# Mutating a minibinder against a haloacid dehalogenase

The target is a bacterial haloacid dehalogenase.

Target sequence: MVDNDDLPSPEDLSLEAATYLQGLAEAVGELRRRCLDMLLKDNPSEAERLLGKMDDIYAILVTMDYPDAITGGLRRLTDVARGIIERTRGDITLSLRQGRLENNLKKLESRLDEHNQS

Starting minibinder: SLKLLIAKIKSKVFSYYAIILALHPDDEDGEEGFEEFKGELLEDLEEIVKEAGPELGEAALKEFGAKNLDEVMKKEMKKAKKFMKKMMKKQ

Predicted structure:
Amino acid sequence: MVDNDDLPSPEDLSLEAATYLQGLAEAVGELRRRCLDMLLKDNPSEAERLLGKMDDIYAILVTMDYPDAITGGLRRLTDVARGIIERTRGDITLSLRQGRLENNLKKLESRLDEHNQS
Amino acid sequence: SLKLLIAKIKSKVFSYYAIILALHPDDEDGEEGFEEFKGELLEDLEEIVKEAGPELGEAALKEFGAKNLDEVMKKEMKKAKKFMKKMMKKQ
């Protein structure tokens, strides 16, 4: 007899895998919030490091071997995570460009101060 | 359902472990990061159980073999460590 009443169902195996995938996707969202906190604290280097970790988590999401039953759900999770990562990359890029502008303004101010003191 | 509640709890713990690794790369066991985040994680778990209701919450504790959510958190954090180490080896 080949009853499957004592074996895990395909749904049970898919639920276990989906549990970890959901956790990884949630981590990406939380890391974005941390990136924004680092930008607020004028620490874009740490924000870039965290973005690198978000990329690492995304790589795990797209390379994990999954049961076929979760393939559609996986695509949604990876699309959401990718969107979060690319939005965060844009925010960090803007912050870096703003920092360069601020530094250049400080250099100009210093040159003006040297001129006034001469 | 009970299966969904257990899955939500496991997902939340695993998400915090991933965050702890990201934020504390020199803390290989994640112990300093866990101390930093355990309060937030416990609050999130309490909210998950509150939404599910007391009957399902008690059933989930039984399924985890734990007396309270603090024990669930600690047990599941150890499991998350093992799982992530396995995933990192596959890279």

All structures and binding outcomes here are computed predictions, with no experimental measurements behind them.

## Around the target's R34 and E16

The first variant combined F37Y in the binder's helix 2 with M84I in helix 4. F37 had rested against the target's R34, and M84 against its I60. Predicted affinity was essentially unchanged, so the starting sequence remained the working design. Y37 only grazed R34 and I84 made no consistent target contact, suggesting that neither original contact was essential.

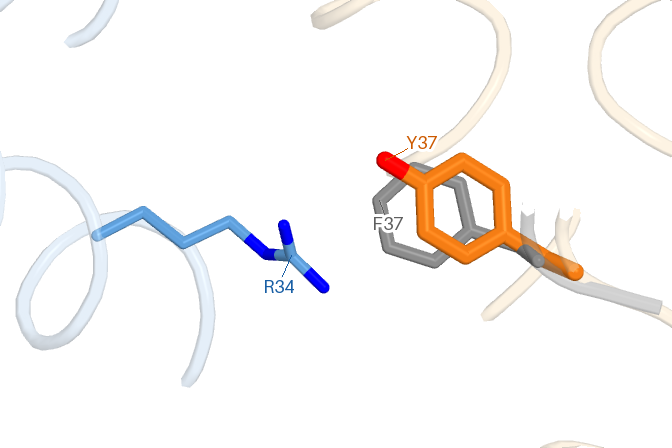
F37Y beside R34, with the old side chain in gray, the new one in orange and target residues in blue. Only one of the repeated predictions is pictured each time, with dashes for its possible hydrogen bonds; the text follows the consensus of the predictions, so the two can differ.

F37Y was then paired with P25G, which replaced a binder loop proline that brushed the target's R49. This was not expected to alter affinity, and neither mutation was kept. G25 lost touch with the target, while Y37 both lay against R34 and hydrogen-bonded to it. An exposed hydrogen bond often adds little, because water can satisfy the same groups.

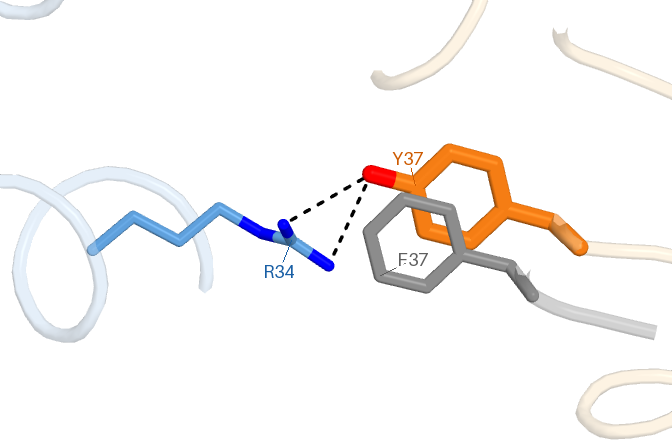
F37Y and the target's R34.

In helix 1, K10I replaced a lysine that formed a salt bridge with the target's E16 and leaned on T19. Predicted affinity held steady, and K10 stayed. The isoleucine met the target's T19 and Y20, so nonpolar contact may have compensated for the missing charge pair.

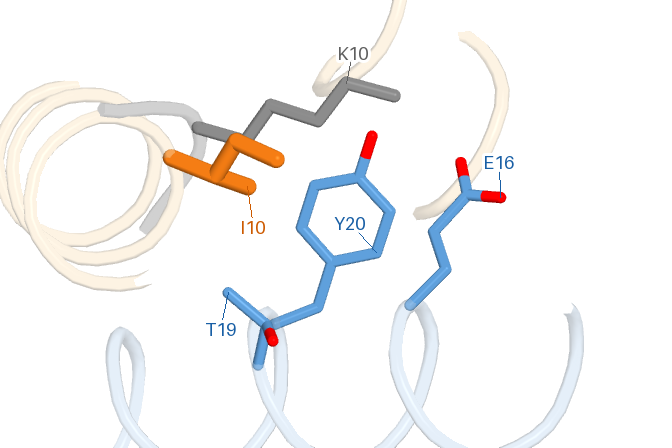
K10I with the target's E16, T19 and Y20.

F37W put a larger ring in place of the phenylalanine lying against the target's R34. The predicted stability of the complex hardly moved, and the mutation was dropped. Tryptophan covered the same arginine, so this spot appeared to accept different aromatic rings without rewarding extra size.

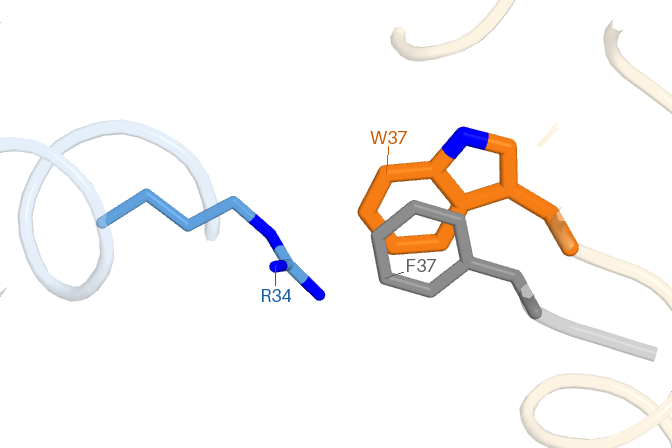
F37W next to the target's R34.

## Along helix 1 and its neighbors

K12M removed the charge from a binder residue that only skimmed the target's E26. Affinity was predicted to stay about level, and the working design was unchanged. M12 had no lasting target contact. Nearby, the binder's S11 traded its hydrogen bond to the target's T19 backbone for bonds to E26 and the G23 backbone, apparently an even exchange.

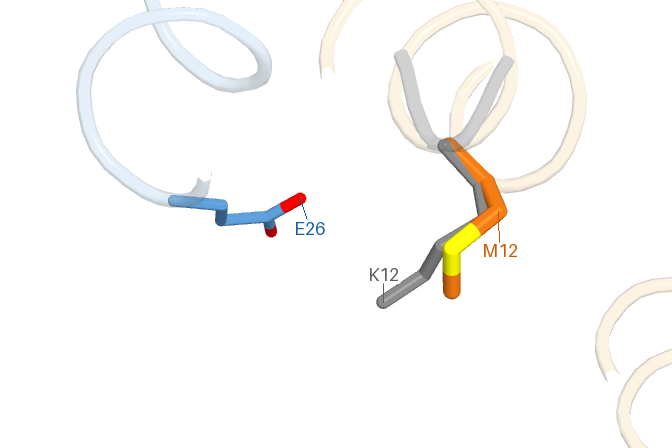
K12M near the target's E26.

S11H changed that serine itself, which in the working design bonded to the target's T19 backbone and sat against Q22. The mutation was predicted to destabilize the complex severely and was discarded. No reliable binding arrangement emerged. Serine can tuck its hydroxyl close to a helix backbone, and an imidazole ring probably needed more room than was available.

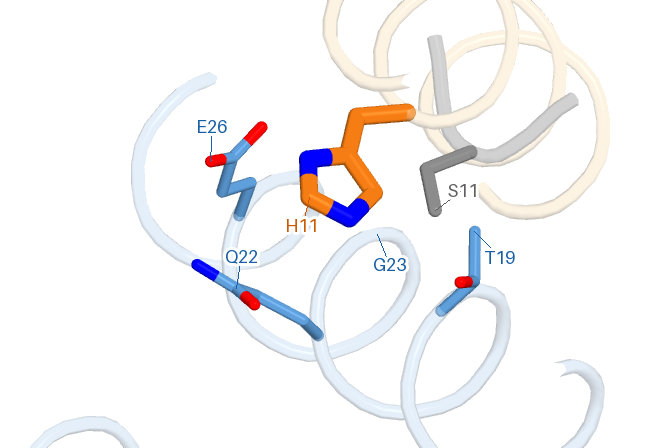
S11H with the target's T19, Q22, G23 and E26.

A22G removed a binder methyl group that nestled against the target's L31 and K53, at a residue whose backbone also hydrogen-bonded to R49. Predicted affinity decreased, so alanine was retained. Glycine preserved the backbone bond but lost the side-chain contacts. That lost packing, perhaps with glycine's tendency to loosen helices, was the likely cost.

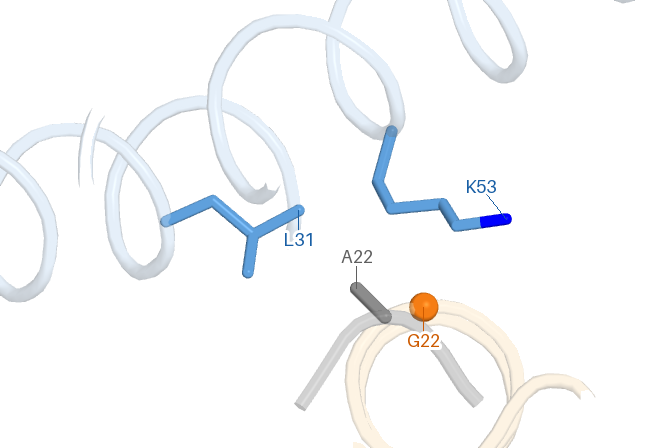
A22G beside the target's L31 and K53.

K12E reversed the charge of the binder lysine at the fringe of the target's E26. No real change in affinity was predicted, and the mutation was not adopted. E12 sat near the like-charged E26, and the binder's S11 switched partners as it had with K12M. Position 12 seemed peripheral enough to tolerate a positive, neutral or negative side chain.

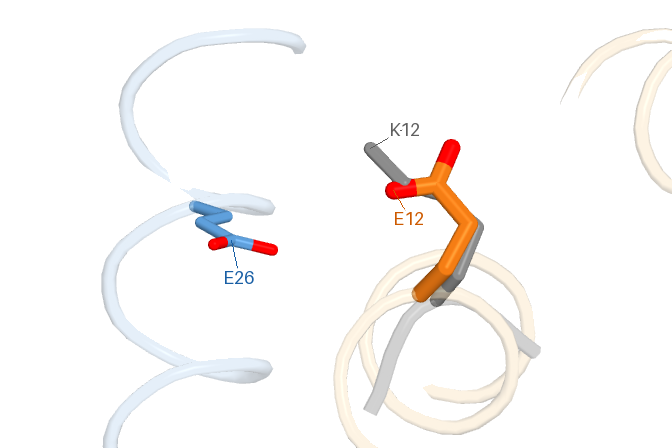
K12E and the target's E26.

Another variant joined K3N in helix 1 with E40Y in helix 2. K3 had no regular target contact, whereas E40 formed a salt bridge with the target's R34. Together they were expected to reduce affinity sharply, and both were rejected. The binder could not be placed with confidence. Losing the salt bridge was a plausible cause, although an effect of K3N on the binder's helix could not be excluded.

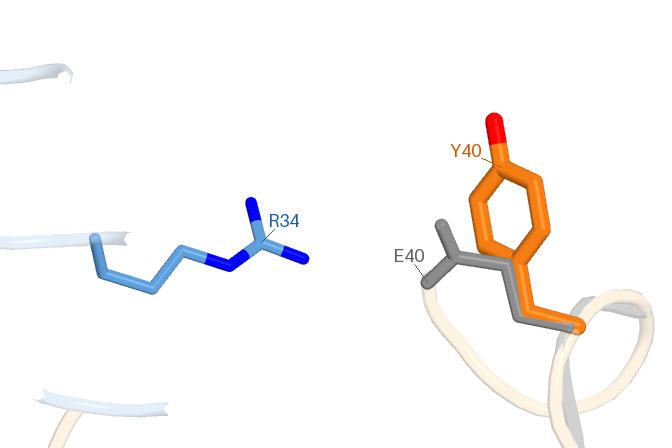
E40Y near the target's R34, with the variant overlaid on the earlier design's pose.

A18E lengthened a binder residue that lightly touched the target's A27 and I57. Predicted affinity fell, and A18 remained. The glutamate reached the target's L24, while the binder's E40 ended up near the like-charged target residue E30. Bringing a carboxylate into a mostly nonpolar patch probably stripped away its water without offering a partner in return.

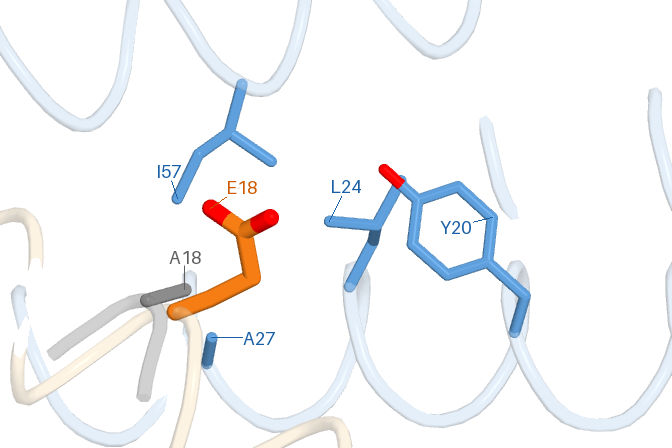
A18E among the target's Y20, L24, A27 and I57.

## The surface around the target's G23

S15M replaced a helix 1 serine that lay over the target's G23, E26 and A27. The mutation was expected to enhance affinity, and this variant became the working design. Methionine touched the same residues, so the list of contacts alone did not explain the gain. Glycine and alanine leave a shallow space on a helix surface, which a flexible, nonpolar chain may have filled more completely. Methionine also favors helices more than serine does.

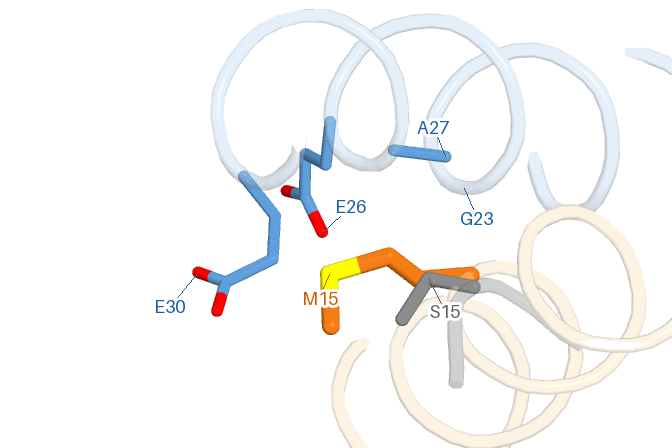
S15M over the target's G23, E26, A27 and E30.

M15Q and Q91N were tried together, changing the methionine over the target's G23, E26 and A27 and the binder's terminal glutamine, which grazed T63. The pair was predicted to destabilize the complex and was set aside. Q15 kept the same neighbors, and N91 just brushed the target's T63 and M64. A polar amide may have suited the G23 surface less well than methionine did, but this variant could not separate the two mutations.

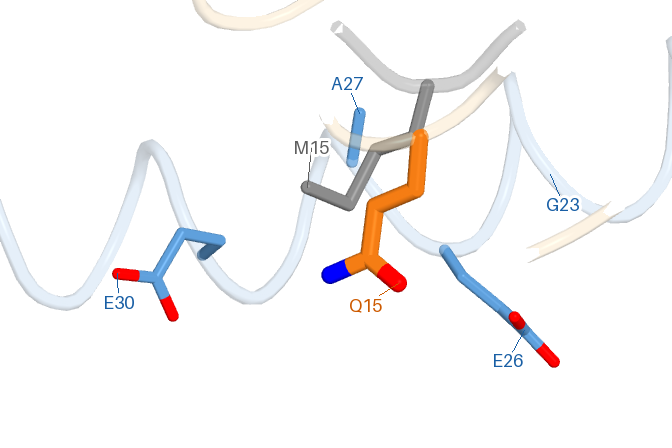
M15Q with the target's G23, E26, A27 and E30.

F14W and M15Y placed bulky rings at adjacent binder positions. F14 had contacted the target's Y20 and L24, and M15 its G23, E26 and A27. Predicted affinity dropped steeply, leaving the working design as it was. There was no dependable model of the bound state. The rings may have held the helices too far apart, though either could have been responsible.

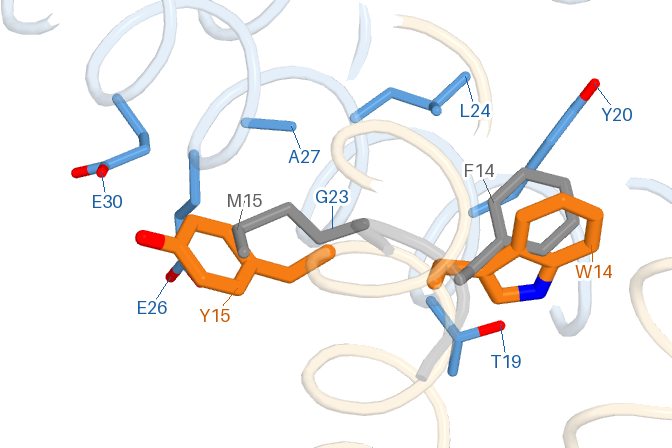
M15Y and F14W with the target's T19, Y20, G23, L24, E26, A27 and E30.

In helix 4, E76Y and K86Y replaced a glutamate that skirted the target's Y20 and a lysine with no persistent target contact. Expected affinity was much the same, and neither was carried forward. Y76 hydrogen-bonded to the target's E16, and Y86 met its L13. However, the binder's F14 shifted from L24 toward E16 and T19, and its S11 lost the bond to the T19 backbone. Gains at the edge may have been offset nearer the center.

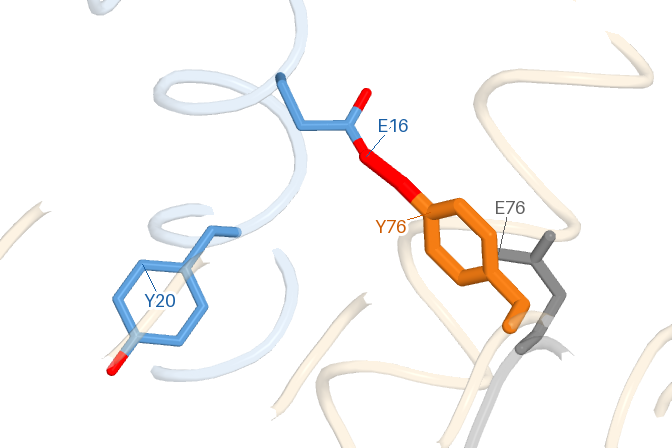
E76Y beside the target's E16 and Y20.

V13I and I19V added a carbon at one helix 1 position and removed one at another. V13 made no steady contribution to the interface, while I19 rested on the target's A27 and E30. Predicted affinity increased, and both mutations entered the working design. I13 still had no regular target contact, but V19 also reached the target's L31. The binder's L23 backbone and P25 engaged R49, while its K10 lost the salt bridge to E16. The shorter valine may have let this end of the helix settle closer, although I13 could have helped from within the binder.

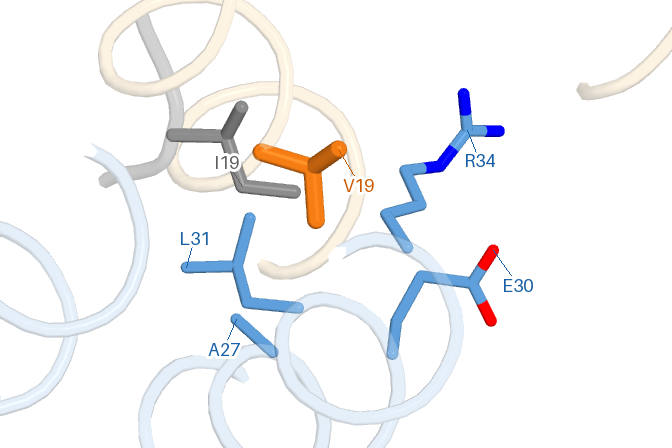
I19V with the target's A27, E30, L31 and R34.

F14M exchanged the binder ring lying on the target's Y20 and L24 for a flexible chain. This was predicted to stabilize the complex, and the working design took it on. M14 kept those contacts and added G23, and the binder's M84 came against the target's L24. The binder's L23 gave up its contact with R34 and its backbone bond to R49. Methionine probably followed the contours of this nonpolar patch better than a rigid ring could.

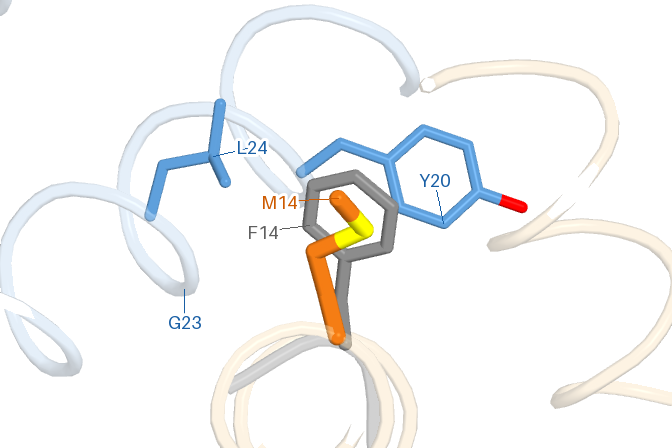
F14M against the target's Y20, G23 and L24.

M14F and M15S together restored the starting residues at these positions. M14 had covered the target's Y20, G23 and L24, and M15 by now spanned G23, E26, A27 and E30. The reversal was expected to reduce affinity, so both methionines stayed. F14 reached the same target residues as M14, but S15 fell short of A27 and E30, and the binder's M84 left L24. This agreed with the earlier single mutations, without showing which methionine mattered more.

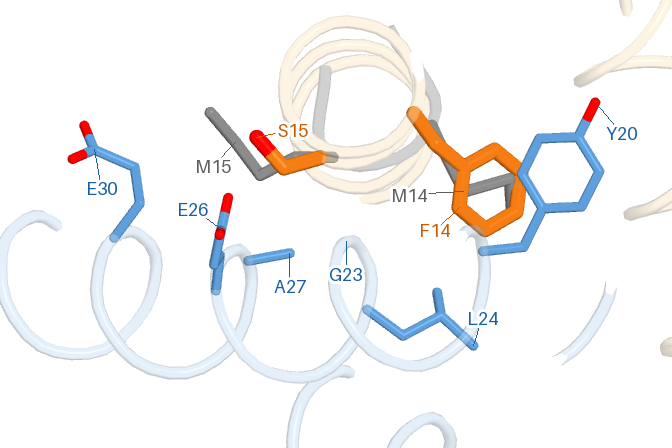
M15S and M14F with the target's Y20, G23, L24, E26, A27 and E30.

## Toward the target's I60 and R49

M84F introduced a ring where a helix 4 methionine touched the target's L24. It left predicted affinity about where it was and was not retained. F84 contacted both L24 and I60, and the binder's M88 also met I60. As in the variant containing M84I, position 84 seemed tolerant of a different hydrophobic shape.

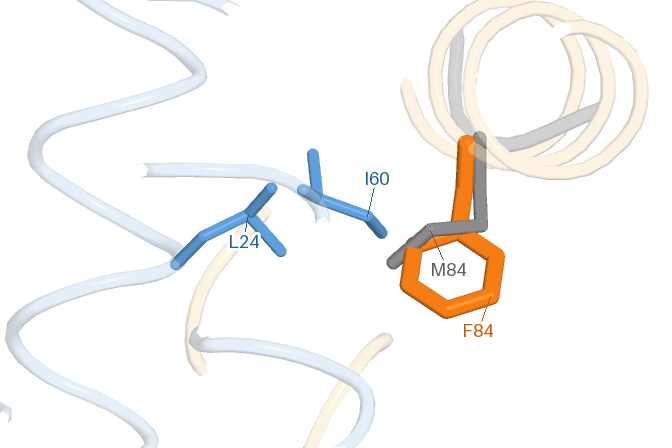
M84F with the target's L24 and I60.

M15H was combined with A22D. M15 had stretched from the target's G23 to E30, while A22 fitted against L31 and K53 and bonded to R49 through its backbone. Predicted affinity decreased greatly, and both mutations were rejected. H15 reached only G23 and E26. D22 formed a salt bridge with R49 but lost alanine's contacts, and the binder's L23 and P25 came away from the target's L50 and R49. New backbone hydrogen bonds to K53 also appeared. The added polar interactions apparently could not replace the lost packing, though each mutation's share was unclear.

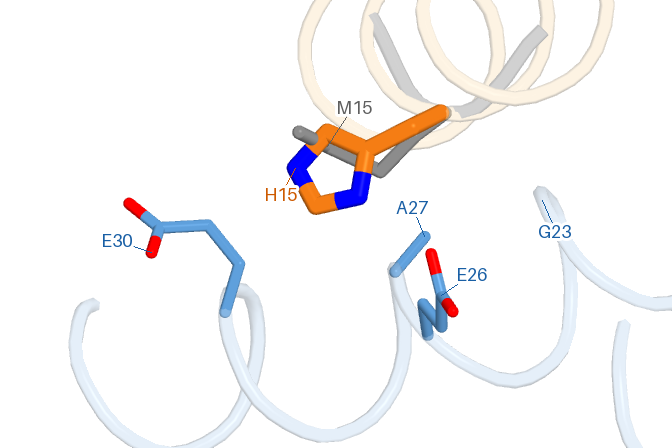
M15H over the target's G23, E26, A27 and E30.

## What the predictions favor for this target

The best design overall carried V13I, F14M, S15M and I19V. Its predicted affinity was far higher than that of the starting binder, and its interface was modelled with confidence.

Final sequence: SLKLLIAKIKSKIMMYYAVILALHPDDEDGEEGFEEFKGELLEDLEEIVKEAGPELGEAALKEFGAKNLDEVMKKEMKKAKKFMKKMMKKQ

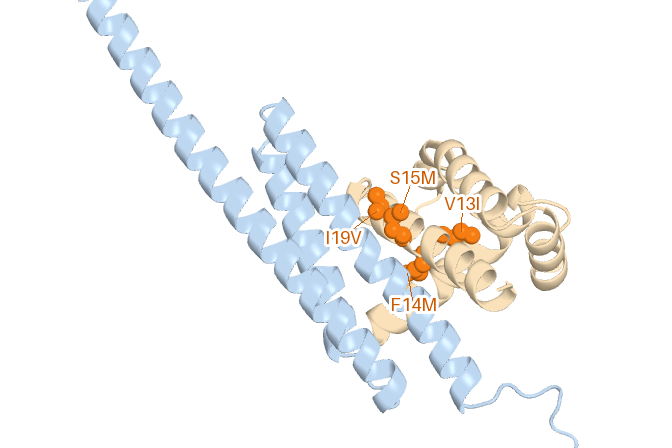
The whole final complex, with the target in pale blue, the binder in pale orange and side chains that differ from the start as orange spheres.

The predictions favored close, mostly nonpolar packing of binder helix 1 against the target's stretch from T19 to L31. Flexible methionines suited position 14, over Y20, G23 and L24, and position 15, over G23, E26, A27 and E30. Around them, small side chains were preferred: serine at 11 against the T19 backbone, alanine at 18, and alanine at 22 against L31 and K53. Valine at 19 was favored in combination with isoleucine at 13.

Helix 4 supplied further hydrophobic cover, with F83 on the target's A17, Y20 and L21, M84 on L24, and M87 on I60 and M64, though of these only position 84 was varied. Binder positions 10, 12, 37 and 84 tolerated the substitutions tried, and extra contacts at the rim brought no predicted gain.

The predictions argued against a ring at binder position 11, a buried charge at 18 and glycine at 22. Paired mutations also counseled caution with polar or aromatic residues at 15, tryptophan at 14, aspartate at 22 and replacement of E40. Above all, they favored side chains that fill the shallow surface around the target's G23 and A27 while letting the helices stay close.